Researcher: The target is a Peptostreptococcus protein containing a type I restriction enzyme R protein N-terminal domain. How does the starting design, a 70-residue minibinder, sit on it?

Target: MSKELVKDRVVEYLIQELGVPEEMIEIDTPLSEYEEGVEGTIDITVTTEDEEGALLPLMIVVCLDDDIELTESVVDGQMDFLELIDESTHVGRMILTNGDQMMYADWNGTELEDEEALPNYNQMLEEYKAVENEYKKYMAEHPECDCGCEDHHHNH

Starting design: PKLKKDYKPVEEMTEEELLEIAYEYFNVEIFQPNPKTGKFEIVPNPKFQEPVYKKLIIPILKRRLKEVQQ

Modeller: The binder's first strand pairs with the target's backbone at M102, Y104 and D106. Its second helix runs from target E72 past M79 to E87, offering hydrophobic side chains alongside basic ones that meet target D76, E83 and D86. All structures and binding effects described here are computed, and none is measured in a laboratory.

Researcher: Take that as the parent sequence, to be replaced whenever a mutant does better. Will the target be bound less tightly after P33R?

Modeller: No, it is predicted to be bound far more tightly. Proline in the binder's first strand merely rests against target D100. Arginine adds a salt bridge and a backbone hydrogen bond there, and binder Q32 also bonds to that residue's backbone. Proline lacks a backbone NH, so replacing it plausibly extends the strand pairing, despite the nearby positive charge of target R9. P33R is carried forward.

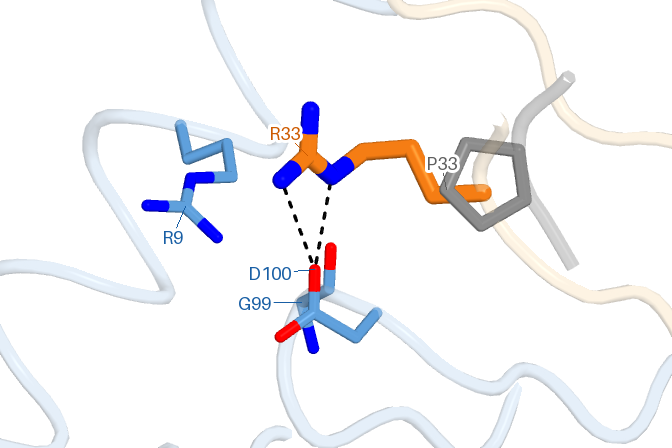
P33R is shown with the old side chain gray, the new one orange, and target R9, G99 and D100 blue. These views use one predicted model apiece and draw its polar contacts as dashes; the text goes by what most predictions agree on, which may be fewer bonds.

Researcher: How would you describe the impact of F48H, L56Y and I60R together?

Modeller: Strongly negative, by prediction. Along the second helix, H48 loses phenylalanine's contacts with target T71 and E72, and Y56 trades target L82 and E83 for D76. R60 pairs with target E83, but binder R63 loses its salt bridge to target D86. Poorer packing may contribute, though no single substitution can be blamed.

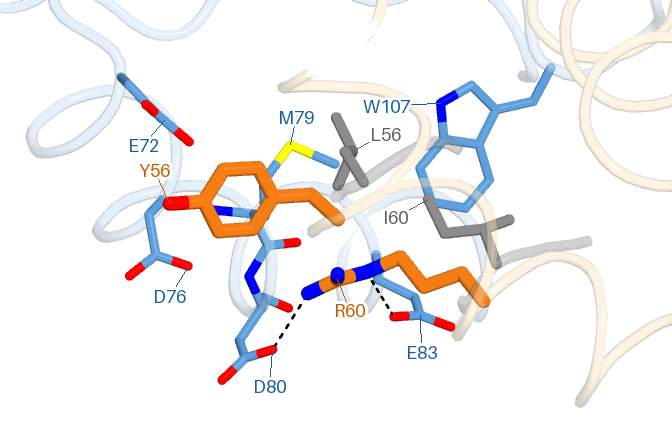
L56Y and I60R appear near target D76, M79, E83 and W107, with the old binder laid onto the new pose.

Researcher: Which direction does the predicted affinity move with F31V?

Modeller: Sharply downward. In the parent sequence, this first-strand ring lies against target M102, Y104, A117 and L118. Valine is probably too small to span that patch, but the mutant cannot be placed reliably, so its contacts are unknown.

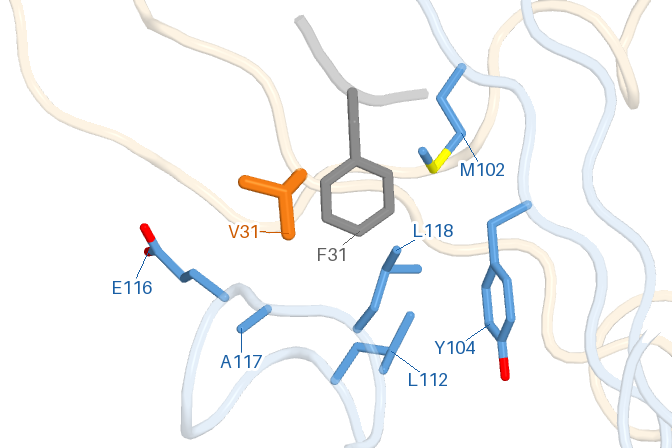
F31V is laid onto the earlier pose beside target M102, Y104, A117 and L118.

Researcher: Does V52M sacrifice binding strength?

Modeller: No, modelled strength is preserved. Valine in the second helix touches target M103, and the longer methionine also reaches V75 and M79. The extra hydrophobic contact brings no clear benefit, so valine stays.

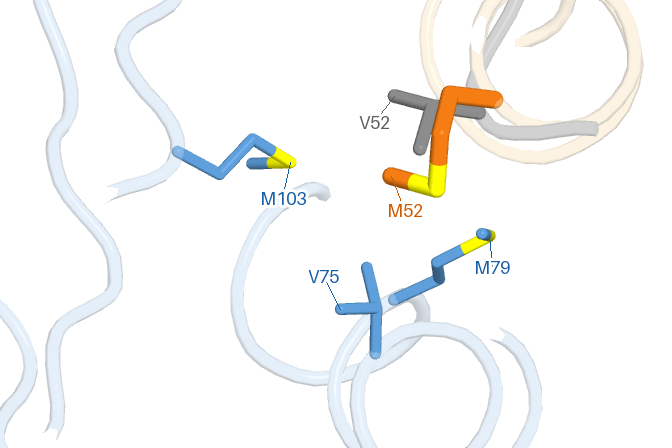
V52M is shown with target V75, M79 and M103.

Researcher: Does combining F40R and V68L weaken or strengthen binding?

Modeller: It greatly weakens predicted binding. Binder F40, on the second strand, covers target Y13, G99, D100 and M102, whereas V68 near the binder's end has no lasting contact. Swapping the ring for a charge is the likelier cause, but both changed together and the mutant has no dependable pose.

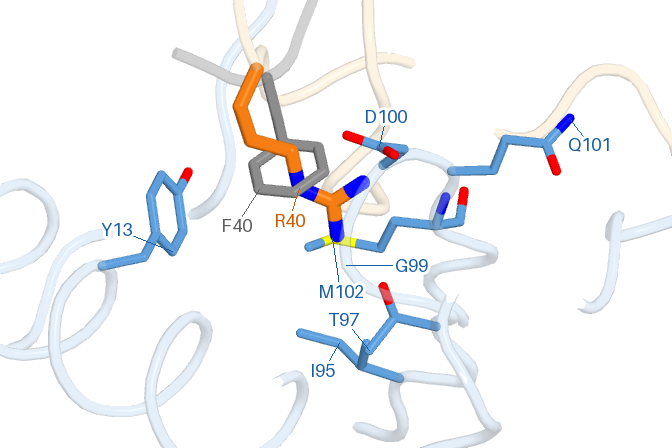
F40R is laid onto the earlier pose near target Y13, G99, D100 and M102.

Researcher: Will the target be held less tightly after F26W, E29L and I60R?

Modeller: Yes, less tightly in the predictions. In the binder's loop, W26 keeps touching target W107 and bonds to its backbone. On the strand, L29 packs against target Y104 instead of L112. R60 forms a salt bridge with target D86, while binder R63 and R64 lose theirs. The arginines may compete for that acid, though the effect is not isolated.

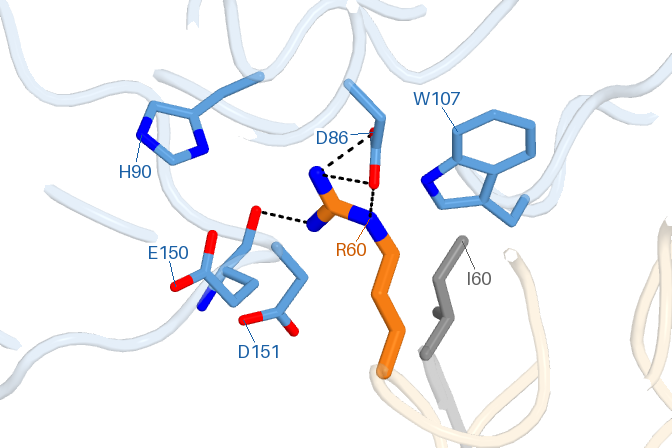
I60R appears near target D86, H90 and W107, with the old binder laid onto the new pose.

Researcher: What impact does R63M have on binding?

Modeller: A very negative one is expected. Binder R63, late in the second helix, lies against target D86 and E87 and forms a salt bridge with D86. Methionine removes a charge that presumably suits this acidic surface, and no trustworthy placement emerges for the mutant.

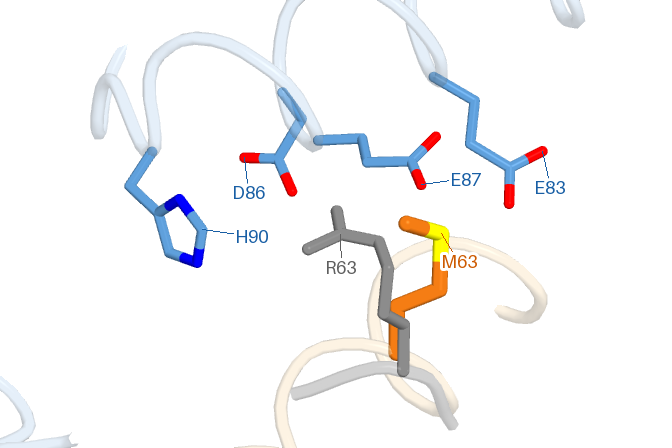
R63M is laid onto the earlier pose beside target E83, D86 and E87.

Researcher: Which way does affinity move with K2M and K47L?

Modeller: Upward, as computed. Lysine 2 in the binder's opening loop has no stable partner, while methionine settles against target E134 and Y138. Binder K5 also gains a hydrogen bond to target Y138. Position 47 only grazes target E72 either way, so the loop is the more plausible source of the gain. Both substitutions enter the parent sequence.

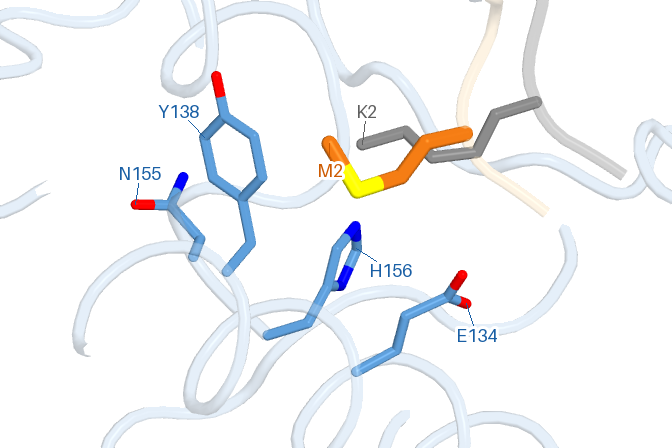
K2M is shown with target E134 and Y138.

Researcher: Do M2K and L56F sacrifice binding strength?

Modeller: Yes, predicted strength is sacrificed. Restoring lysine removes the loop's contacts with target E134 and Y138. In the helix, F56 keeps target M79 and L82 but exchanges E83 for M103. Either the lost loop contacts or the bulkier ring could be responsible.

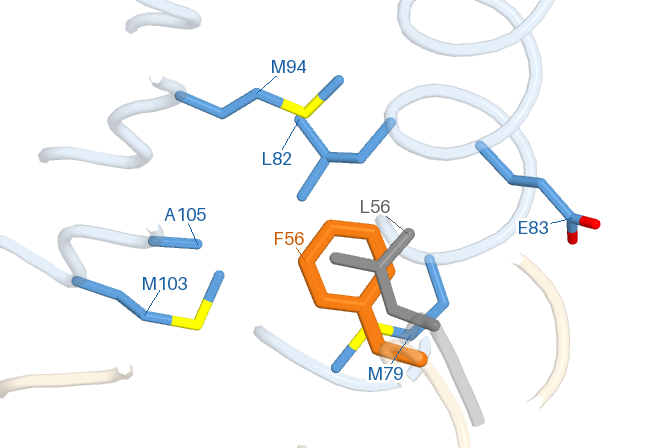
L56F is shown among target M79, L82, E83 and M103.

Researcher: Do V28I, I30V and P59N weaken or strengthen binding?

Modeller: They weaken it in the model. On the strand, I28 gains contact with target A105, but the shorter V30 loses target M103. In the helix, N59 hydrogen-bonds to target E83, which proline only brushes. Binder R33 also loses its salt bridge to target D100. The losses seem to outweigh the gains, with no single cause isolated.

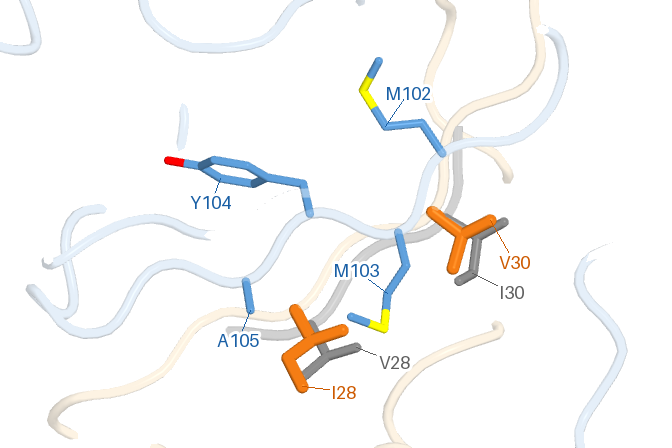
V28I and I30V appear alongside target M102, M103, Y104 and A105.

Researcher: Will the target be bound less tightly after E29Y?

Modeller: No, about equally tightly, by prediction. Tyrosine keeps the strand's backbone bond to target Y104, adds packing against Y104 and L112, and bonds to the L112 backbone. Binder F31 meanwhile loses contact with target A117, which may offset this. The parent sequence is unchanged.

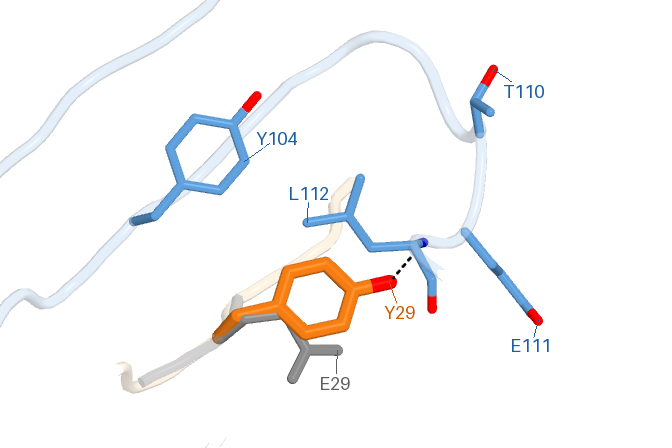
E29Y is shown with target Y104 and L112.

Researcher: How would you describe the impact of I60N?

Modeller: Negative, according to the predictions. Isoleucine in the second helix rests on target D86, while asparagine hydrogen-bonds to target E83, D86 and W107. A polar side chain must shed water to enter an interface, and these bonds may not repay that cost. Binder V52 also loses contact with target M103.

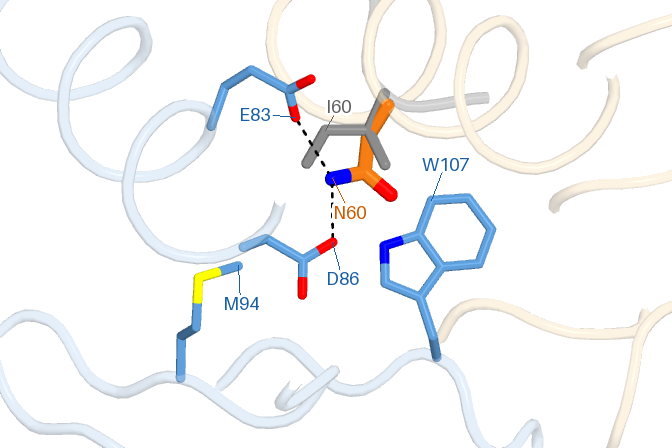
I60N is shown with target E83, D86 and W107.

Researcher: Which direction does the affinity move with F48L?

Modeller: Nowhere much; the computed affinity stays put. Early in the second helix, phenylalanine touches target E72, V75 and M103, whereas leucine touches T71 and E72. A smaller hydrophobic side chain apparently serves about as well, and the parent sequence stands.

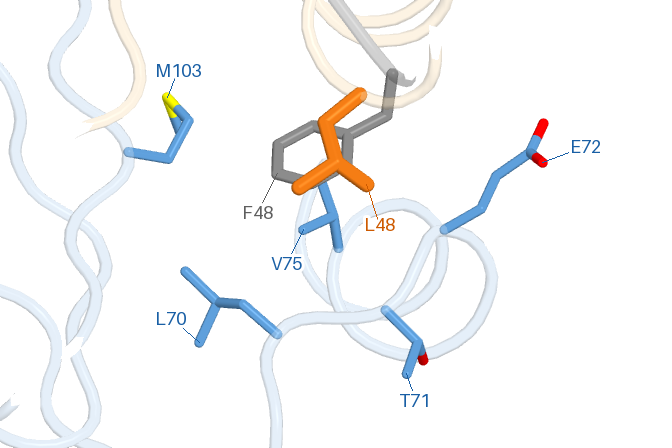
F48L is shown near target T71, E72, V75 and M103.

Researcher: Does combining E29Y, L47K and F48L sacrifice binding strength?

Modeller: No, predicted strength improves. Y29 again adds contacts with target Y104 and L112. L48 leaves target V75 and M103 to lie along L70, T71 and E72, while position 47 still only skims E72. Binder V28 and V52 gain contact with target M103 and M79, respectively. E29Y and F48L are each neutral alone, and the contacts don't settle why the combination helps. All three are carried forward.

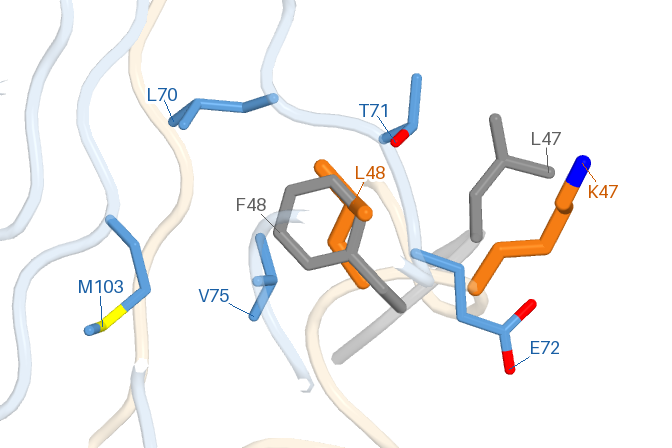
F48L and L47K appear near target L70, T71 and E72.

Researcher: Does Q69N weaken or strengthen binding?

Modeller: Neither; modelled binding is steady. At this end of the second helix, neither amide makes lasting contact with the target. Glutamine stays.

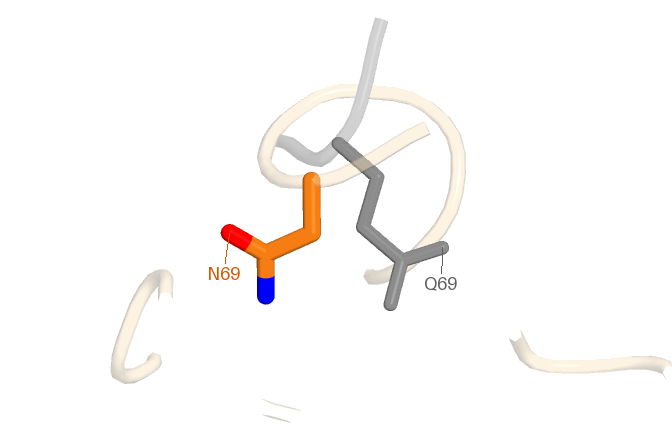
Q69N is shown with no target residue close enough to draw.

Researcher: Will the target be held less tightly after R33Q, K39Y and I57Y?

Modeller: Yes, far less tightly in the predictions. Q33 keeps the backbone bond to target D100 and bonds to target R9, but loses the D100 salt bridge and the bond to target G99. Second-strand Y39 meets target E17 more fully than lysine, while helical Y57 loses isoleucine's contact with target W107. Binder Q32 and F40 also lose contacts around target D100, suggesting that this region matters, though I57Y could share the blame.

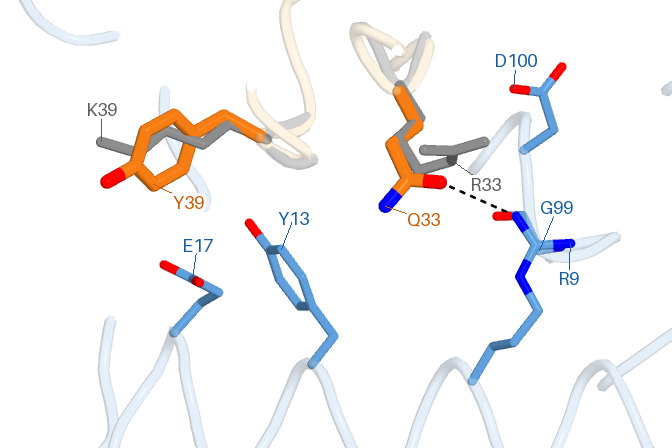
R33Q and K39Y appear with target R9, E17, G99 and D100.

Researcher: What is the impact of N27I, V28F and F31Y?

Modeller: It is expected to be negative. The first strand keeps its backbone pairing, I27 adds contact with target T110 and L112, and F28 touches target M103 as valine does. Y31 retains target Y104 and L118 but stops packing against M102 and A117. Its hydroxyl may suit that patch poorly, although the accompanying substitutions leave this uncertain.

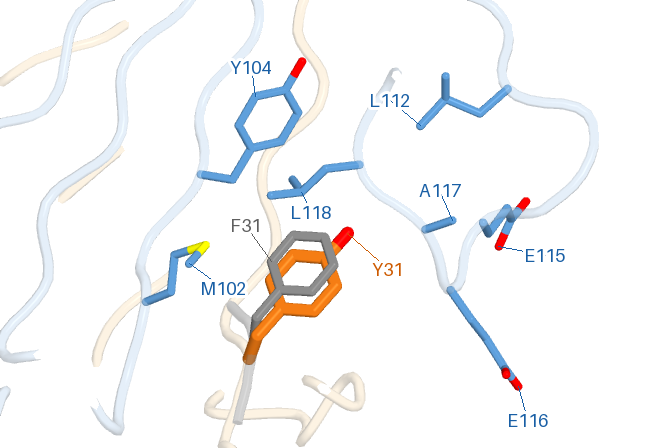
F31Y is shown among target M102, Y104, A117 and L118.

Researcher: Which way does affinity move with K55H and V68H?

Modeller: It is predicted to stay about level. In the second helix, H55 replaces lysine's salt bridge to target D76 with a hydrogen bond and still touches target M79, which seems sufficient. Position 68 has no stable contact either way. Neither substitution is kept.

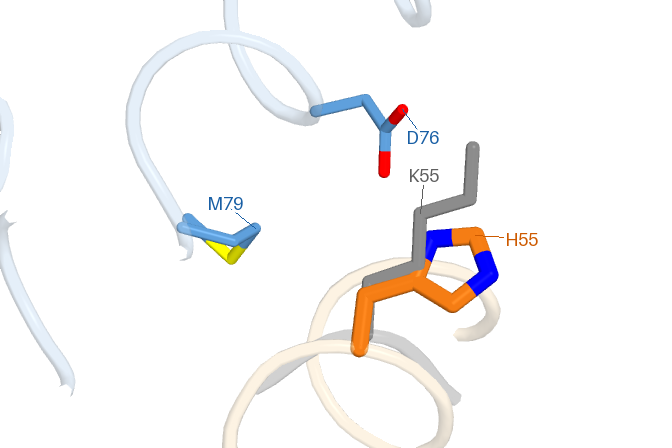
K55H is shown with target D76 and M79.

Researcher: Which design comes out best overall?

Modeller: The one carrying K2M, E29Y, P33R and F48L, with position 47 back at lysine. It is predicted to bind far better than the start, and its interface is modelled with confidence.

Best design: PMLKKDYKPVEEMTEEELLEIAYEYFNVYIFQRNPKTGKFEIVPNPKLQEPVYKKLIIPILKRRLKEVQQ

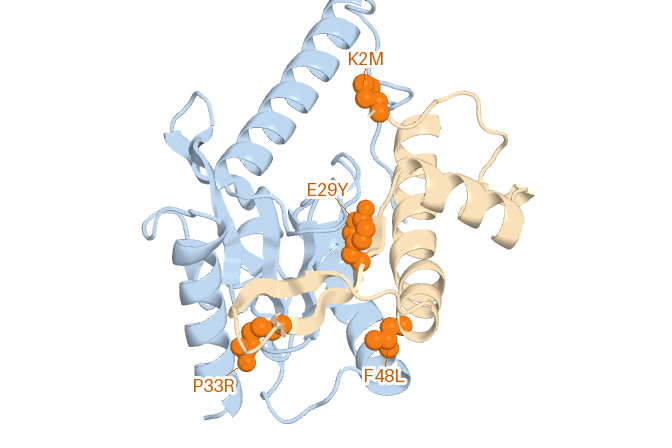
The whole final complex shows the target in pale blue and the binder in pale orange, with side chains that differ from the start as orange spheres.

Researcher: What does this target want from a binder?

Modeller: The predictions favor a strand paired along target D100 to D106, with arginine at binder position 33 to meet D100. That is the clearest single gain. They favor phenylalanine at 31 against target Y104, A117 and L118, and probably at 40 against target Y13 and M102.

On the binder's second helix, they favor hydrophobic L56 and I60, with positively charged R63 facing target E83, D86 and E87. Methionine at binder position 2 appears useful near target Y138, though the evidence for it and for L56 comes from combined substitutions. Binder Y29 and L48 help only as part of a combination, and positions 52, 55, 68 and 69 show some tolerance.

The predictions argue against shrinking binder F31, removing the charge at 63, or making 60 polar, and probably against charging 40 or neutralizing 33. New hydrogen bonds or salt bridges are no guarantee of improvement, especially when they displace existing contacts.